The target is a PTS EIIB type-2 domain-containing protein from Eubacteriales.

Target sequence: MIMKKLKVIIACGSGAVTSTMCSGIVKEIAENNGISAEVTTCSIMEFESQHQSYDVKFTTMGYKFPEEEKYAMNIFPLITGLNAAACKEKIAQMLINAAQEK

Starting minibinder sequence: NNLDDPEVRKVLRELLKEIEEVDEKVPIKEMDKAFERINEKLLRETKGMSKEKALEIMEKVNDAQYEAFRKKMNQ

Folding the sequences together gives this model.
């Protein structure tokens, strides 16, 4: 099978509940849109050293991505519930766009 | 201007002070859990605010948390 699999990284805290919730939401969004995604979670320290090898990058902290990063966004709204529906829509569009580009 | 609202300034000041205390007292490997507690307080304290005010506080808190983490990582 030659189907593209997106490599997704999520930088969350050390809390297993937070990382599991964010990973599950992203996986569900990918599945609902027919996108094959491999989702990895890590600490923010690991994220700084490793995120360049991933297709799509999500953080739950205020990490500042350069404007040139097309497939990177903050997903803190998933944790706080503030504007979470809009955040999920942006995640879906970003995953779709990244999958199509390959 | 959301920063003209004294309630916004009070809540933001309280949350930023808690972040500063985490920076001073909490080891780096426990910071994420401490920040999760601050995030819960953020939600409680902004519950009655307009969406625009809550989002501004969220953005500033999120930026401060990252700065505190970066500072401790360099210690």
């Amino acid at each position: 099978m030659i189907m593209k699999k997106l490599k997704v990284i999520i930088a969350c805290g050390s809390g297993a509940v937070t990382s599991t919730m964010c990973s599950g939401i992203v996986k569900e969004i990918a599945e609902n849109n027919g996108i094959s995604a491999e989702v990895t979670t890590c600490s923010i320290m690991e994220f700084e050293s490793q995120h360049q090898s991933y297709d799509v990058k999500f953080t739950t902290m205020g990490y500042k991505f350069p404007e040139e990063e097309k497939y990177a966004m903050n997903i803190f709204p998933l944790i706080t519930g503030l504007n979470a529906a809009a955040c999920k829509e942006k995640i879906a569009q970003m995953l779709i766009n990244a999958a199509q580009e390959k | 201007n959301n920063l003209d609202d004294p309630e916004v300034r009070k809540v933001l000041r309280e949350l930023l002070k808690e972040i500063e205390e985490v920076d001073e007292k909490v080891p780096i490997k426990e910071m994420d859990k401490a920040f999760e507690r601050i995030n819960e307080k953020l939600l409680r304290e902004t519950k009655g605010m307009s969406k625009e005010k809550a989002l501004e506080i969220m953005e500033k808190v999120n930026d401060a948390q990252y700065e505190a983490f970066r500072k401790k990582m360099n210690q």

All structures and binding effects described here are computed predictions, and none has been measured in an experiment.

Trial 1 changes the binder from L to I at position 43, in helix 2, where the leucine rests against target T80. The replacement is predicted to boost binding, and this design becomes the baseline, the running best on which the next trial builds. Isoleucine touches the same threonine, so the contacts do not explain the gain, though its branching may fit the surface better.

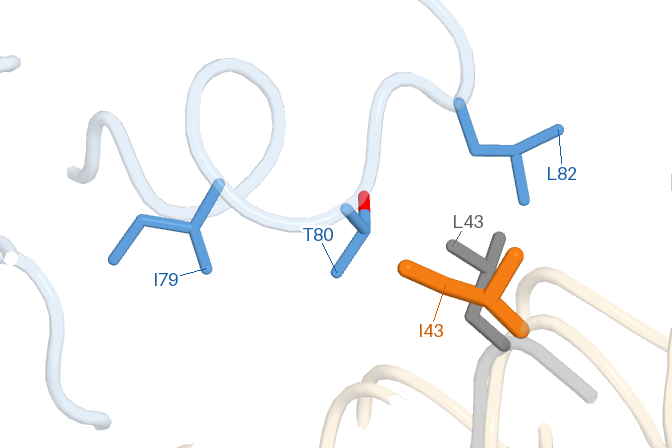
L to I at position 43, with the old side chain in gray, the new one in orange and target I79, T80 and L82 in blue. Each close-up shows one of several predicted models, with close polar atoms joined by dashes; the description keeps to bonds found in a majority of the models.

Trial 2 combines M to F at position 31 with N to F at position 62. The methionine has no stable target contact, while the asparagine, in helix 3, touches target M61 and F76 and hydrogen-bonds to N74 and the backbone of T60 and G62. The pair ranks higher and is kept. Binder F31 makes no lasting contact, and F62 lies against target M61, G62 and F76. The binder also shifts: its D32 gains target S43 and I44, while its Y66 leaves M61 and G62. Burying a ring plausibly repays the lost hydrogen bonds, but this trial isolates neither replacement.

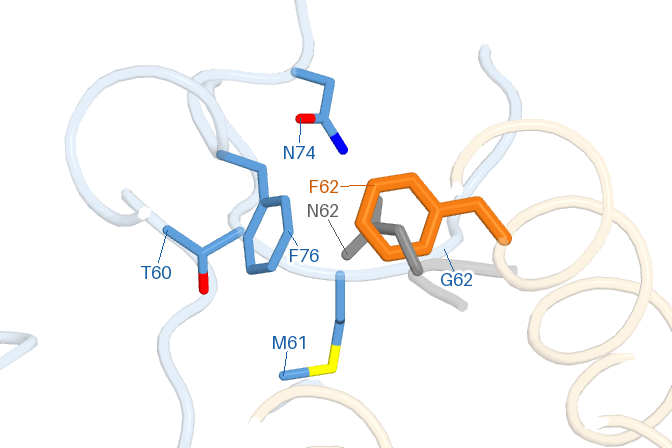
N to F at position 62, with target T60, M61, G62, N74 and F76.

Trial 3 tries I to L at position 43 and F to H at position 69. In the baseline, the isoleucine meets target F76 and T80, and the phenylalanine, in helix 3, covers I44, M45 and E48. The design ranks far lower and is dropped. No reliable binding mode emerges. The leucine undoes an earlier gain, and the more polar histidine may be a poor partner for target I44 and M45.

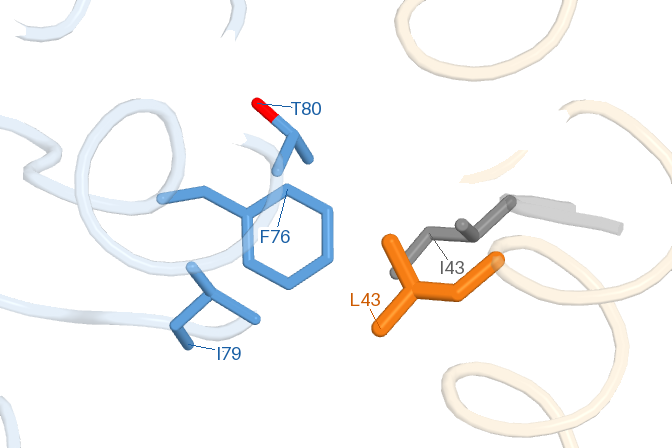
I to L at position 43, with target F76, I79 and T80.

Trial 4 makes one replacement, M to L at position 73, where the methionine touches target M45 from near the end of helix 3. It outperforms the baseline in silico and is carried forward. Leucine sits against target E48 instead, and binder F69 gains contact with target Y63. The shorter, less flexible side chain may help this end of the helix settle.

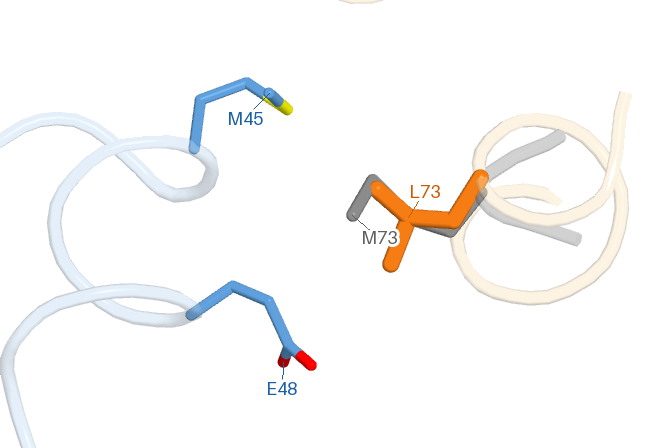
M to L at position 73, with target M45 and E48.

Trial 5 pairs L to W at position 42 with Y to F at position 66. The leucine, in helix 2, contacts target F76, and the tyrosine, in helix 3, lies along Y63 and K64. Together they are predicted to diminish binding greatly, so the baseline stands. Binder F66 keeps the tyrosine's partners, and W42 spreads over target F76, T80 and L82. Meanwhile binder I43 loses target F76, and binder M58 loses T80. The bulky indole may crowd its neighbors, although loss of the tyrosine hydroxyl could also matter.

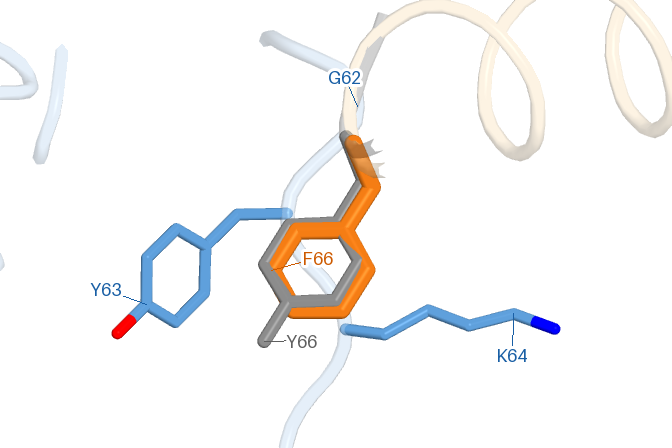
Y to F at position 66, with target G62, Y63 and K64.

Trial 6 introduces L to K at position 55 and F to I at position 62, both in helix 3. The leucine only grazes target N83, whereas the phenylalanine contacts M61, G62, N74 and F76. This design underperforms severely in silico and is set aside. It cannot be placed on the target with confidence. Isoleucine may fail to fill the space the ring occupied, but the added charge cannot be excluded as a cause.

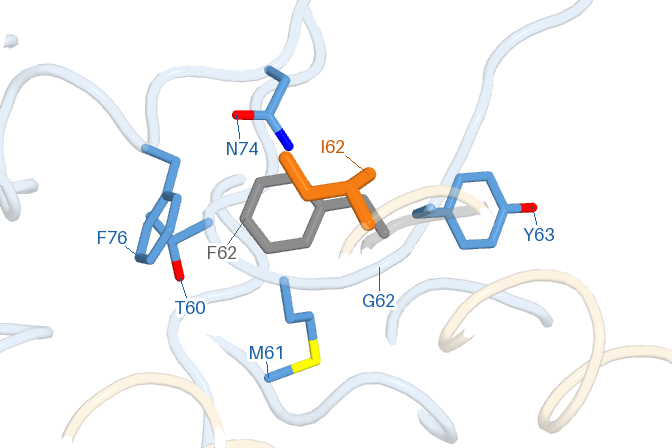
F to I at position 62, with target M61, G62, N74 and F76.

Trial 7 changes A to K at position 54, a helix 3 site in marginal contact with target L82. It ranks lower and is not kept. The lysine and binder K51 and L55 all now meet L82, but binder L42 loses target F76 and binder M58 loses T80. Accommodating a long side chain at this edge may loosen more useful packing nearby.

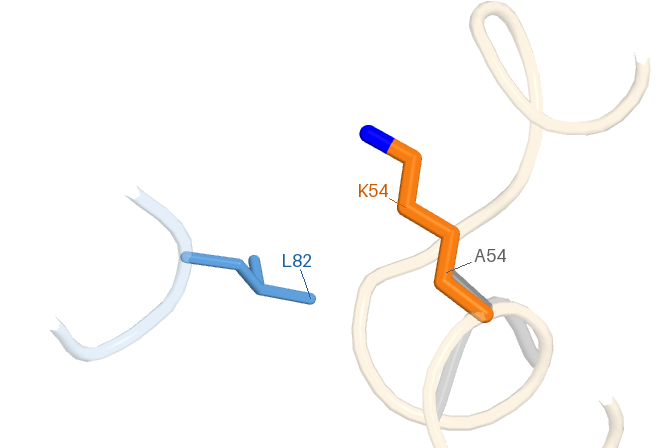
A to K at position 54, with target L82.

Trial 8 tests N to D at position 39, where the asparagine in helix 2 leans on target F76. The replacement is predicted to diminish binding sharply and is discarded. No dependable bound arrangement is found. Since the two side chains are nearly the same size, the likely cause is a negative charge beside a hydrophobic ring, or the loss of the amide's ability to donate hydrogen bonds.

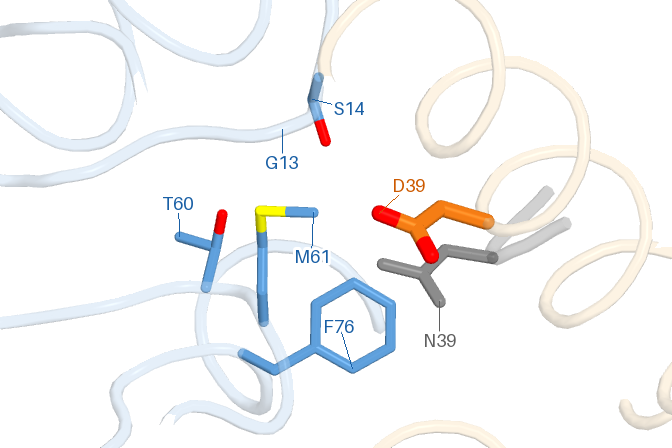
N to D at position 39, with target T60, M61 and F76.

Trial 9 changes E to M at position 36, in helix 2. The glutamate touches target G13 and hydrogen-bonds to S14 and to the backbone of S14 and G15. The design underperforms in silico, leaving the baseline in place. Methionine retains only the G13 contact, and binder M58 loses target T80. This glycine-rich loop probably favors a carboxylate that can accept hydrogen bonds from its backbone amides.

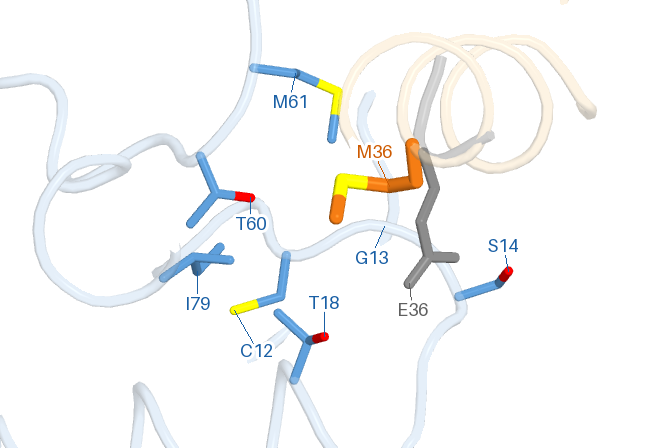
E to M at position 36, with target C12, G13, S14 and T18.

Trial 10 combines D to S at position 32 with E to M at position 40, both in helix 2. The aspartate contacts target S43 and I44 and hydrogen-bonds to the I44 backbone, while the glutamate has no regular partner. The pair is predicted to boost binding and enters the baseline. Serine preserves the backbone bond and touches target S43 and M61, and methionine brushes I79. Binder N39 gains a hydrogen bond to the target T60 backbone, though binder L42 loses F76. A smaller, neutral residue at position 32 may seat the helix better, but the two effects are not separated.

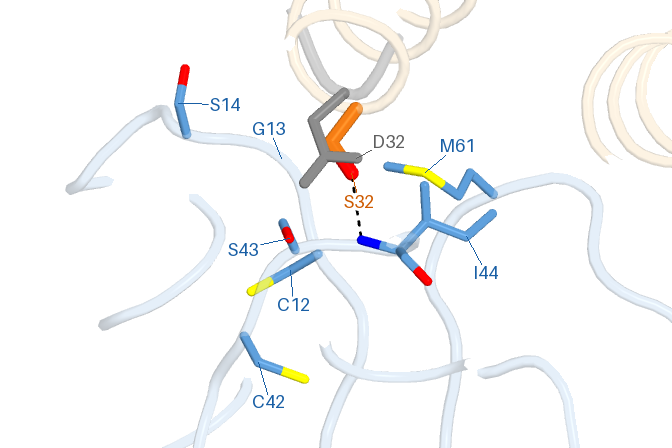
D to S at position 32, with target C12, S43, I44 and M61.

Trial 11 tries F to L at position 35, where the ring in helix 2 rests on target M61. The design ranks much lower and is dropped. Its position on the target is too uncertain to assign contacts. Leucine is also hydrophobic, so the result suggests that the size or flat face of the ring matters, whether against the methionine or within the binder.

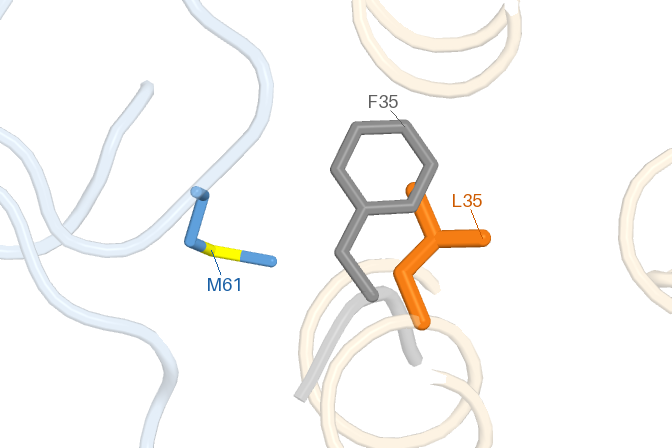
F to L at position 35, with target M61.

Trial 12 makes three replacements: L to Y at position 42, K to D at position 51 and E to N at position 59. Of the old residues, only the lysine, early in helix 3, consistently engages the target, through a hydrogen bond to N83. The design outperforms the baseline in silico, and all three are kept. Tyrosine restores contact with target F76, binder D51 and L55 meet L82, and binder N59 has no stable partner. A salt bridge from binder R70 to target E48 is lost. Better coverage of F76 and L82 may account for the gain, which cannot be assigned to one replacement.

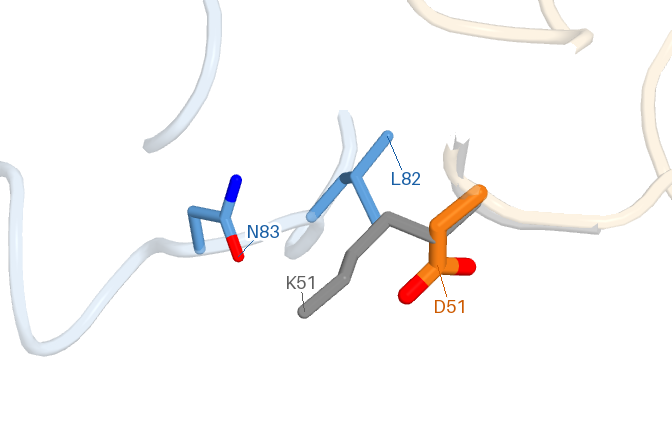
K to D at position 51, with target L82 and N83.

Trial 13 brings together F to D at position 35, E to M at position 36 and F to L at position 69. Binder F35 touches target M61, E36 engages the G13 to G15 loop and T18, and F69 spans I44, M45, E48 and Y63. The combination is predicted to diminish binding greatly and is not adopted. Aspartate still meets M61, methionine keeps only G13, and leucine reaches just I44 and Y63. Binder F62 also loses target M61 and N74. The methionine was already unfavorable alone, and removing both rings probably adds to the cost.

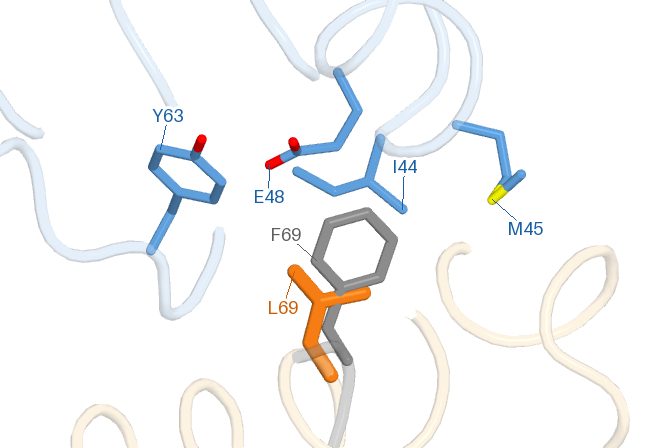
F to L at position 69, with target I44, M45, E48 and Y63.

Trial 14 tests S to L at position 32, K to Q at position 33 and M to Y at position 58. The serine hydrogen-bonds to the backbone of target C12 and I44 and touches S43 and M61, the lysine meets S14, and the methionine lies against F76. The design ranks far lower, and the baseline holds. No convincing complex is predicted. Leucine cannot make the serine's side-chain hydrogen bonds and may be too large for the site, although the other replacements could contribute.

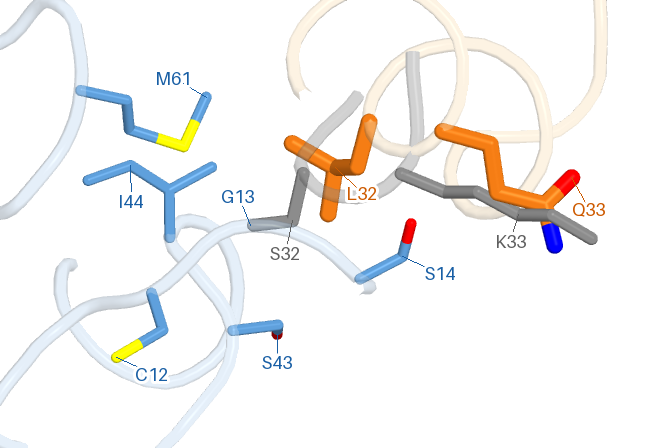
S to L at position 32 and K to Q at position 33, with target C12, S14, S43, I44 and M61.

Trial 15 restores three starting residues: F to M at position 31, N to E at position 59 and L to M at position 73. The phenylalanine skims target I44, the asparagine has no lasting contact, and the leucine rests on E48. The design underperforms in silico and is set aside. Binder M31 and E59 make no stable contact, M73 only grazes target E48, and binder S32 loses its bond to the target C12 backbone. This agrees with the preference for leucine in trial 4, without ruling out effects at the other positions.

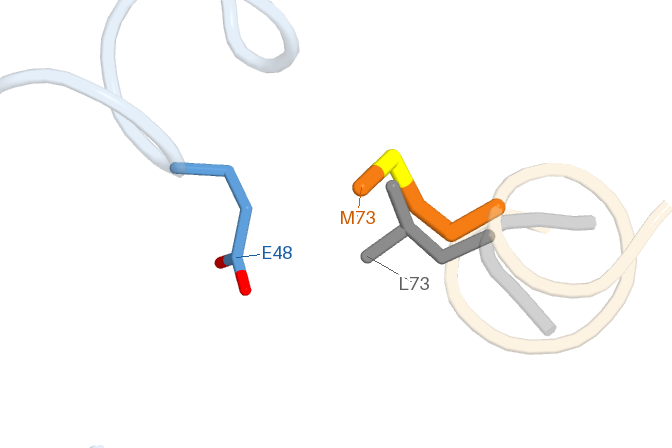
L to M at position 73, with target E48.

Trial 16 pairs K to Q at position 33 with F to Y at position 69. The lysine touches target S14, and the phenylalanine covers I44, M45, E48 and Y63. The pair ranks lower and is not kept. Glutamine still meets S14, while tyrosine gains a hydrogen bond to E48 but gives up M45 and Y63. Binder L73 loses target E48, and binder S32 loses its bond to C12. The hydroxyl may draw the ring out of its hydrophobic seat, though the glutamine's share is unknown.

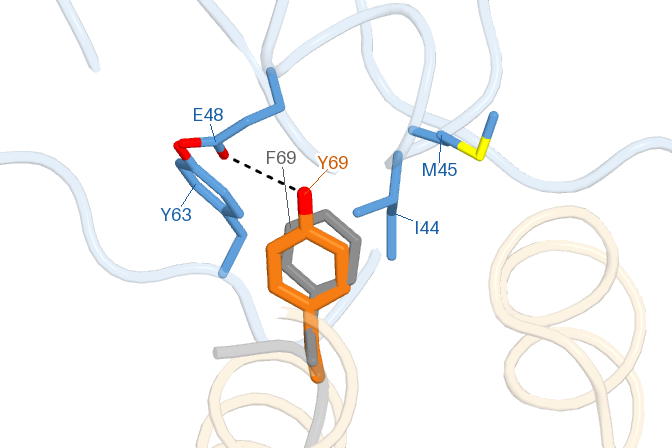
F to Y at position 69, with target I44, M45, E48 and Y63.

The best design overall comes from trial 12. It ranks far higher than the start, has a confidently predicted interface, and carries the new residues F31, S32, M40, Y42, I43, D51, N59, F62 and L73.

Final sequence: NNLDDPEVRKVLRELLKEIEEVDEKVPIKEFSKAFERINMKYIRETKGMSDEKALEIMNKVFDAQYEAFRKKLNQ

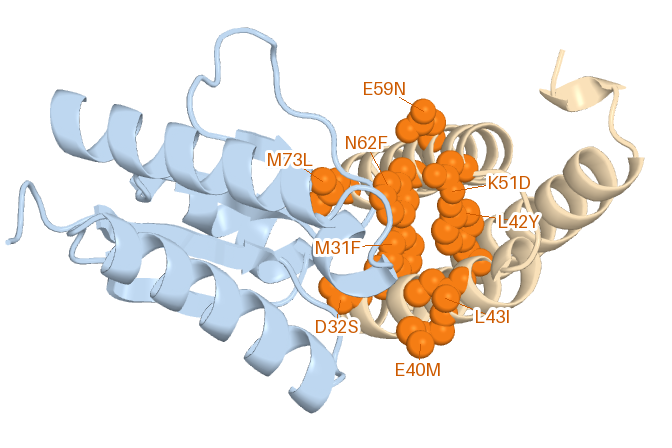
The whole final complex, with the target in pale blue, the binder in pale orange and side chains that differ from the start as orange spheres.

The predictions favor a binder whose helices 2 and 3 cover the target's hydrophobic surface with well-fitted side chains. At the center, they favor aromatic rings at binder positions 35 and 62 against target M61, with binder F62, Y42, I43 and M58 gathered around target F76. Isoleucine is preferred to leucine at position 43, beside target T80. Toward the end of helix 3, they favor phenylalanine at position 69 across target I44, M45 and Y63, and leucine at position 73 beside E48.

The favored polar residues engage the target's backbone: a small serine at position 32 for C12 and I44, glutamate at position 36 for S14 and G15, and neutral asparagine at position 39 for T60. Binder D63 forms a modelled salt bridge with target K64, but its value is untested.

Single replacements argue against aspartate at position 39, leucine at 35, methionine at 36 and lysine at 54. With less certainty, because they come only in combinations, the predictions also disfavor leucine at position 32, tryptophan at 42, isoleucine at 62, and histidine, leucine or tyrosine at 69. Added contacts alone do not ensure a higher rank, so each is best weighed against the packing it displaces.